# Reading an antibody interface on a PD-(D/E)XK nuclease

The target belongs to the PD-(D/E)XK nuclease superfamily, and the sequence shown may be a single domain of the protein. The site spans a helical face, its neighbouring strands and loops, and the target's N-terminal segment.

Target sequence: MLTFDGPTHTYRWHGQLVPGVTTILHPLEDWSKVPKDVMRQAQERGTFVHSLTELYDLGQLDVDAVLFDAAYLAYRGYLRAWQSFTSDYDPVWSEIEQMGYSQRFGFAGTWDRAGELLRKAPGRWHVDIKTSEQSYASWGVQTAAYRQIRSESAPTAALDRRATVQLHADGRYTFLPWDEADDWPCFQALLTVHNWSSRR

The binder is an antibody Fv, starting from: VH: QVQLQESGPGLVEPSGTLSLTCAVSGGSMSRNIFWTWVRQTPGTGLEWIGEILWDISRWYNPSLKSRVTISVDKSKNQFSLKLSSVIAADTAAYYCARAAVRTRRLDYWGQGTLVTVSS VL: DIQMTQSPSSLSASVGDRVSITCRASQNIFGFLNWYQQKPGKAPKLLINAAMLKMSGVPSRVSGSGSGTDFTLTISSLQSEDFATYYCQQSLEYPLTFGQGTKVEIK

This is the structural model for those sequences.
Amino acid sequence: MLTFDGPTHTYRWHGQLVPGVTTILHPLEDWSKVPKDVMRQAQERGTFVHSLTELYDLGQLDVDAVLFDAAYLAYRGYLRAWQSFTSDYDPVWSEIEQMGYSQRFGFAGTWDRAGELLRKAPGRWHVDIKTSEQSYASWGVQTAAYRQIRSESAPTAALDRRATVQLHADGRYTFLPWDEADDWPCFQALLTVHNWSSRR
Amino acid sequence: QVQLQESGPGLVEPSGTLSLTCAVSGGSMSRNIFWTWVRQTPGTGLEWIGEILWDISRWYNPSLKSRVTISVDKSKNQFSLKLSSVIAADTAAYYCARAAVRTRRLDYWGQGTLVTVSS
Amino acid sequence: DIQMTQSPSSLSASVGDRVSITCRASQNIFGFLNWYQQKPGKAPKLLINAAMLKMSGVPSRVSGSGSGTDFTLTISSLQSEDFATYYCQQSLEYPLTFGQGTKVEIK
């Protein structure tokens, strides 16, 4: 039975702590040189934008406030970017902000979107949302891990293509498809290292 | 539109068990949405009792943990609250609600039901 | 537990007034704060998510601000339908906790 403690961002399976995807990916991203306040601000921005896009997709967002009220100026571009992506690709989401656990491999995660894109890249997709100014190859590895979790309860999910939608503060987005076959083996290696290290 | 409706006895004797059910309509219970119980009194205000993520995980307020059980019946699209060994201080309006995973916002609430603990 | 302290506990105001309700957390909760409005005999209604994201249908006169430990709900020009009790709620850690409420009454 999977449990999640939102405040500590930790997962438990049958009472045992289990690693999250982003924890396992940590060695691919060197954050040791980033000041703590800068990292905190990026995490807060990411959390805020995930809420913003979630409320938008659910029809629960006061869109006019974000577009026209000066208090939202710092986030306005991210909403415009998501609106542009939505208009261009016309998604039909079957999953929004979902959590799960890989029983087979012993890790947990929370992913952003899965569903059908009807335009530009028609078909079934797993999509993660990012707001950082640079893109990282670790994002492809991340989407592979989430797809693995999804495929264990819904086998057809293994056929989904994987992408990251990068939202920019100026209202642009970048659609980054990930097709590398070694993304999943890369995650498995990182998981092995993580598990070996945590026993020490 | 998701709708929530509490039901259960409005009067419980001291040392008895408070038992409430929340029926969810307008959508099925999702394994990635929290189903939550909150209670309210004029003196203590709003108090989070606990929540359940599908039938996977349960989190309870430490102040109530030994007396509270939250469970789900997937076939009836319902979740329930049991609070054992009740005392007068457990007299409150009880609400069920839905909480988002990332921000724990309580976006849909039931109408509430008053439960009185009285001899 | 994270304690949420609202100020004031109650206030009296007239239609057209600007009112501000503050909420202070006993520790840094970043932007993990929600605001609710509750009218007598009704369930609370979510107004603001993540400190400042307004829910659909919330009037333009209502806004949220703040981060860290200090948060504010502002009603820029009070209307008759705004007379209610307002609650903040932190969503950073369990147990989820609410402020004690601020009752806004007609003067």

All structures and effects described here are model predictions, and none has been tested experimentally. Numbering runs sequentially along each chain, and binder residues are marked VH or VL. Each mutant is built from, and compared with, the best design so far, called the incumbent.

## VL L92S and VL Y94R

Problem: In CDR-L3, VL L92 grazes target G6 and P7, while VL Y94 rests against target D5. Are L92S and Y94R worth making?

Solution: Probably not; binding is predicted to fall, and the starting design remains the incumbent. The serine still grazes G6 and P7, but the arginine leaves D5 and only brushes target F4. VL F30 also loses its contact with target E44. Less nonpolar bulk at VL 92 or a poorly placed charge at VL 94 could be responsible.

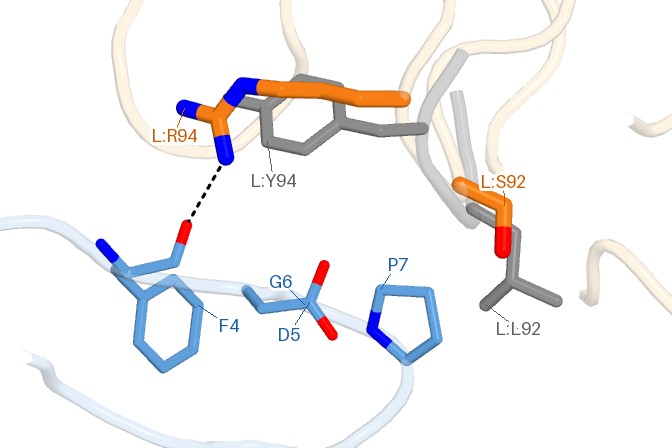
VL L92S and Y94R near target F4, D5, G6 and P7, with old side chains in gray, new ones in orange and target residues in blue. Each close-up shows one of several predicted models, with close polar atoms joined by dashes; the text follows the consensus of the predictions, so the two can differ.

## VL M52D and VL L92E

Problem: VL M52, in CDR-L2, nestles against target F48, A71 and Y72, with a backbone hydrogen bond to Y72. VL L92 lies at the edge of target G6 and P7. Does the M52D, L92E mutant enhance binding?

Solution: No, predicted binding drops sharply, and the mutant is discarded. The model cannot place it reliably on the target. Pressing a carboxylate into an aromatic patch costs it water and offers little in return, which makes M52D a plausible culprit, though L92E may contribute.

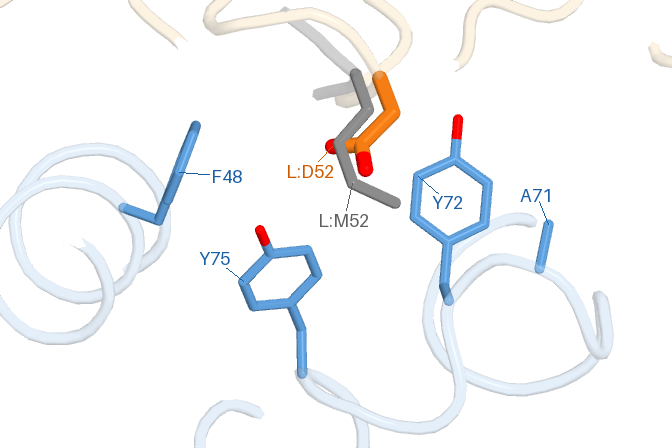
VL M52D with target F48, A71, Y72 and Y75.

## VL N49D and VL Y94T

Problem: The framework residue VL N49 leans on target L55, and VL Y94 on target D5. Which direction does binding move with N49D and Y94T?

Solution: Nowhere; the prediction stays about flat, and the incumbent stands. Aspartate, similar in shape to asparagine, keeps the L55 contact. The threonine makes no lasting contact, suggesting that the tyrosine ring contributes little.

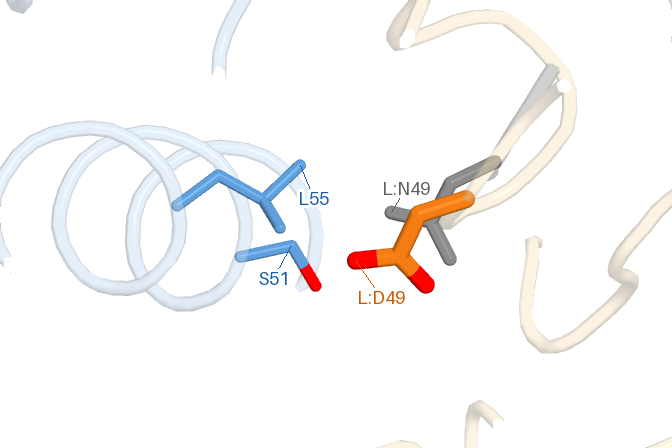
VL N49D with target S51 and L55.

## VH R31F, VL F32H and VL M52N

Problem: VH R31 skims target Q98 and S153, VL F32 lies against target T47, and VL M52 covers target F48, A71 and Y72. What happens to affinity when R31F, F32H and M52N are introduced?

Solution: Predicted affinity falls steeply, leaving no trustworthy arrangement of the complex, and the mutant is dropped. Both polar replacements of VL M52, charged and neutral, accompany a collapse. The patch probably needs a hydrophobic partner, although neither mutant isolates that change.

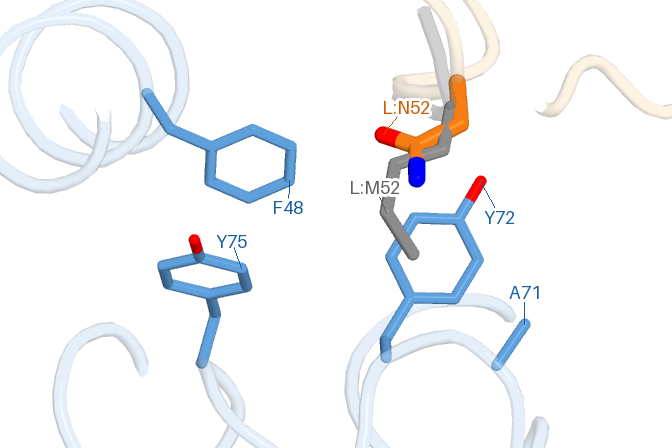
VL M52N with target F48, A71, Y72 and Y75.

## VH N32Y and VH R102K

Problem: VH N32 touches target Q98. VH R102, in CDR-H3, lies against target H50 and E97 and forms salt bridges with E97 and D112. Hypothetically, would N32Y and R102K make the binder worse or better?

Solution: Worse, by prediction, so the incumbent stays. The tyrosine reaches target M99 as well as Q98, and the lysine keeps the salt bridges but leaves H50. The contacts do not settle the cause. Lysine may imitate arginine's broad, flat charged group imperfectly, or tyrosine may be too bulky here.

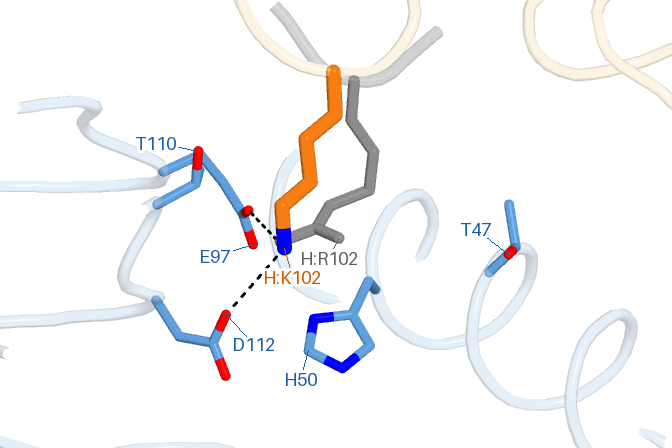
VH R102K with target T47, H50, E97, T110 and D112.

## VH I56V and VH R105A

Problem: VH I56 lightly touches target M1. VH R105 forms a salt bridge with target E54 and rests on L55. Are I56V and R105A worth a try?

Solution: Probably not; a large loss of binding is predicted, and neither mutation is kept. No dependable binding geometry emerges. Valine trims just one carbon, whereas alanine removes both a charge and a long packing surface, so R105A is the likelier cause.

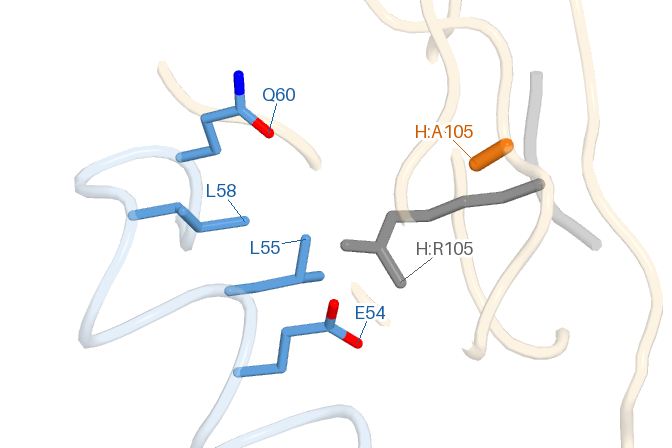
VH R105A with target E54, L55, L58 and Q60.

## VH R105A and VL E93S

Problem: VH R105 pairs with target E54 beside L55, and VL E93 sits against target P7. Does combining R105A with E93S enhance binding?

Solution: No, it greatly reduces predicted binding, and the incumbent holds. Again the model finds no convincing placement. The same result with a different companion mutation strengthens the inference that VH R105 anchors the binder.

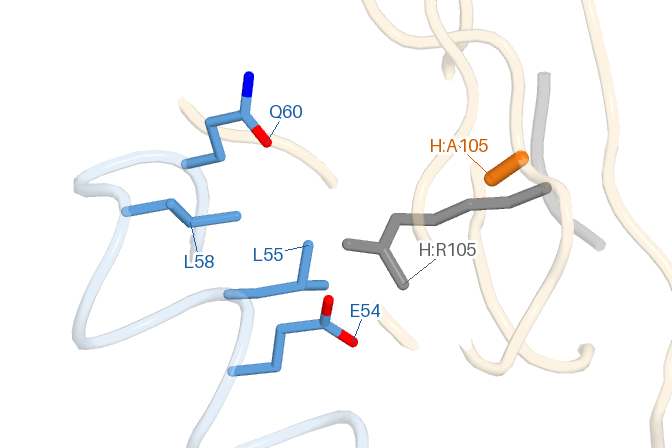
VH R105A beside target E54, L55, L58 and Q60.

## VL G31I and VL E93S

Problem: VL G31, in CDR-L1, has no consistent contact with the target, while VL E93 meets target P7. Which way does binding move with G31I and E93S?

Solution: Upward, in the model, and this mutant becomes the incumbent. The isoleucine settles against target E44, T47 and F48, and the serine retains P7. New hydrophobic packing on the helix probably explains the gain, though the mutations arrive together. E93S now also looks an unlikely cause of the previous collapse.

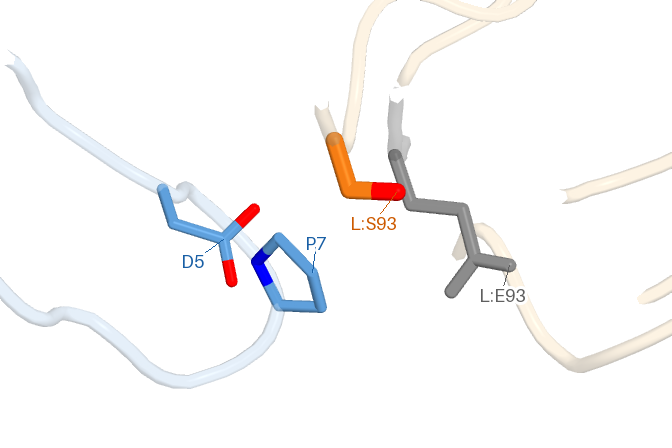
VL E93S with target D5 and P7.

## VH D55E, VL S56R and VL Y94E

Problem: VH D55 makes no regular target contact. VL S56 rests on target Q60, and their backbones share a hydrogen bond. VL Y94 now only brushes target F4. What happens to affinity with D55E, S56R and Y94E?

Solution: Predicted affinity rises, and all three mutations enter the incumbent. The arginine keeps the Q60 interactions and adds a hydrogen bond to the backbone of target G59. VH E55 still makes no lasting contact, and VL E94 just grazes F4. The new bond is a candidate explanation, but this mutant cannot establish it.

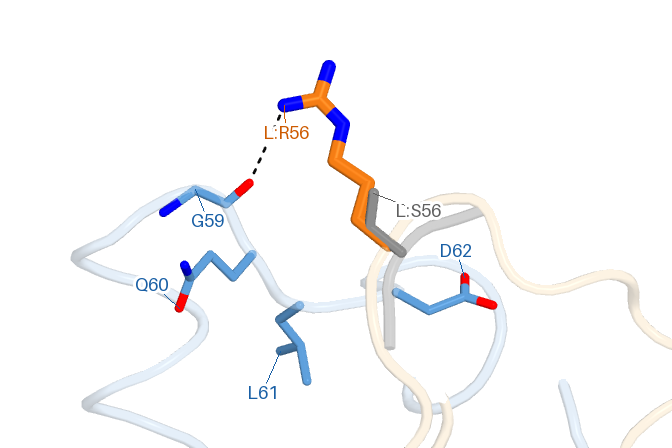
VL S56R with target G59, Q60, L61 and D62.

## VH T103S and VL R56S

Problem: VH T103 skims target S51, while VL R56 engages target G59 and Q60. Would T103S, together with the reversion R56S, make the binder worse or better?

Solution: Neither, as far as the prediction can tell, so the incumbent keeps its threonine and arginine. VH S103 brushes target S51 and E54. VL S56 gives up the G59 bond but holds Q60. Unless T103S compensates, the G59 bond matters little, and the contacts leave the previous gain unexplained.

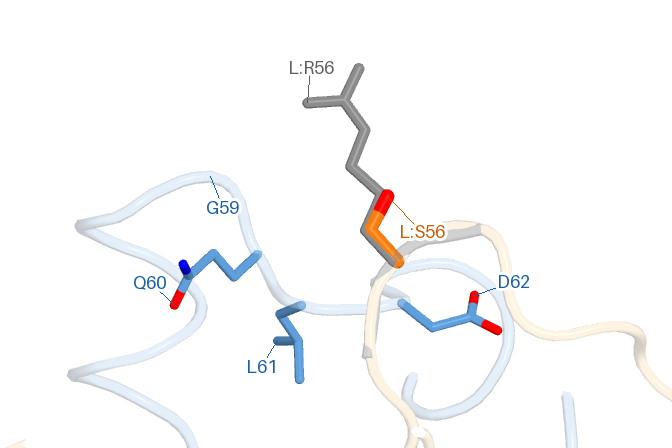
VL R56S with target G59, Q60, L61 and D62.

## VL A50L and VL L92Y

Problem: VL A50 just reaches target F48 and S51, and VL L92 now sits against target P7. Is it worth enlarging them with A50L and L92Y?

Solution: Not for binding; little change is expected, and neither is adopted. The leucine packs against target T47 and F48, and the tyrosine keeps P7, while VH R102 loses target H50. Added packing may be offset by small shifts elsewhere. VL 92 appears to accept a large, uncharged side chain.

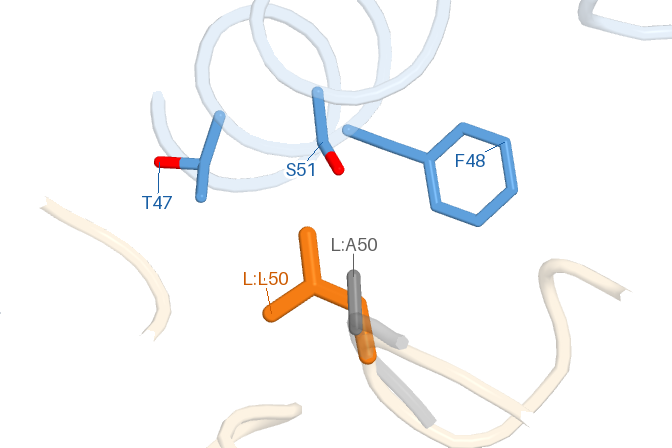
VL A50L with target T47, F48 and S51.

## VH R31N, VH V101T and VH T103S

Problem: VH R31 grazes target Q98, VH V101 rests on target M99, and VH T103 skims target S51. Do R31N, V101T and T103S enhance binding?

Solution: No, predicted binding is essentially unaltered, as is the incumbent. The threonine trades M99 for packing against target E97 and a hydrogen bond to its backbone. The asparagine still grazes Q98, and the serine brushes S51 and E54. Elsewhere, VL N49 picks up target L55 and VH R102 loses target H50. These exchanges may roughly cancel, since a new hydrogen bond must replace bonds to water.

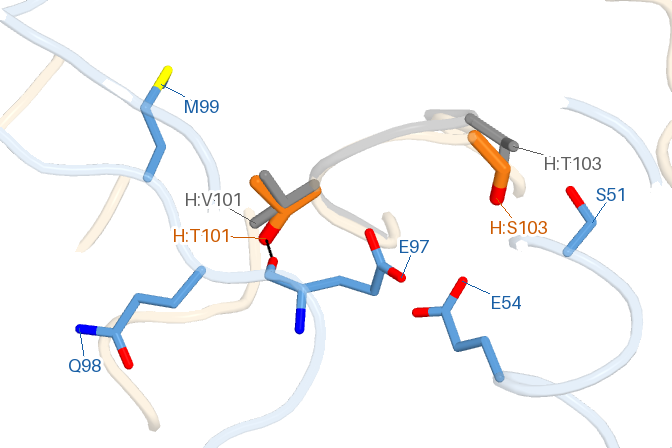
VH V101T and T103S with target S51, E54, E97, Q98 and M99.

## VH I33Y and VH W59N

Problem: VH I33 has no persistent target contact, and VH W59 now lies against target T3. In which direction do I33Y and W59N move binding?

Solution: Upward, by prediction, making this mutant the incumbent. The new side chains only graze the target, tyrosine at L58 and asparagine at T3. However, VH R31 gains a backbone hydrogen bond with target Q98, VH N32 bonds to the backbone of target S94, and VH R105 packs against target E54. The benefit is probably indirect, with one or both mutations letting the VH loops seat better.

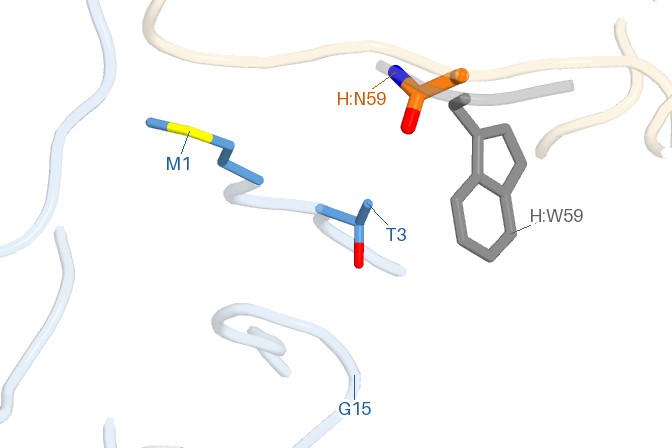
VH W59N with target M1, T3 and G15.

## VH I56V, VH R105A and VL R56S

Problem: VH I56 now shares a backbone hydrogen bond with target L2. VH R105 lies across target E54 and L55, with a salt bridge to E54, and VL R56 meets target G59 and Q60. What happens to affinity with I56V, R105A and R56S?

Solution: Predicted affinity falls a long way, and the incumbent remains. The valine keeps the L2 bond and the serine loses only G59, but the alanine no longer engages the target. VH N32 also loses its bond to target S94. New packing of VH R102 on target E97 and VH T103 on target S51 does not compensate. Since R56S was tolerated earlier, suspicion again falls on R105A.

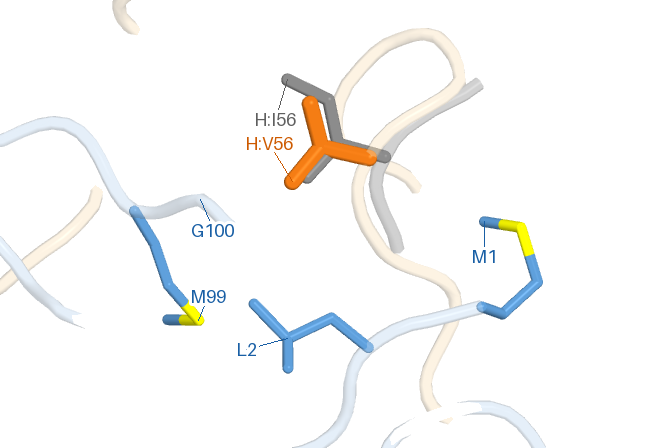
VH I56V with target M1, L2, M99 and G100.

## What the target asks of a binder

The best design overall carries VH I33Y, D55E and W59N with VL G31I, S56R, E93S and Y94E. It is predicted to bind far better than the start, with a confidently modelled interface.

Final sequence: VH: QVQLQESGPGLVEPSGTLSLTCAVSGGSMSRNYFWTWVRQTPGTGLEWIGEILWEISRNYNPSLKSRVTISVDKSKNQFSLKLSSVIAADTAAYYCARAAVRTRRLDYWGQGTLVTVSS VL: DIQMTQSPSSLSASVGDRVSITCRASQNIFIFLNWYQQKPGKAPKLLINAAMLKMRGVPSRVSGSGSGTDFTLTISSLQSEDFATYYCQQSLSEPLTFGQGTKVEIK

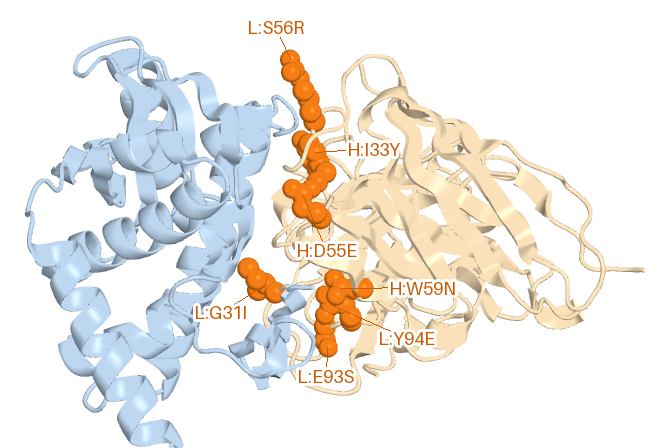
The final complex, with the target in pale blue, the binder in pale orange and side chains that differ from the start as orange spheres.

The predictions favor hydrophobic cover for the target's helical face. VL I31 and F32 lie over target T47, VL M52 meets target F48, A71 and Y72, and VL L53 and M55 pack against target L55. Bulk at VL 92 seems to suit target P7.

For the acidic residues, the predictions favor arginine: VH R105 at target E54, and VH R102 at target E97 and D112. Hydrogen bonds complete the interface, from VH R31 and N32 to the target stretch between S94 and Q98, from VH I56 and S57 to target L2, and from the backbones of VL K54 and R56 to target D62 and Q60.

The changes to avoid most are alanine at VH 105 and polar residues at VL 52, which accompany every large predicted loss between them. The pairings VH N32Y with R102K and VL L92S with Y94R are also disfavored. These are inferences from combined mutations, and they point toward keeping the arginines and the hydrophobic patch while exploring poorly engaged positions nearby.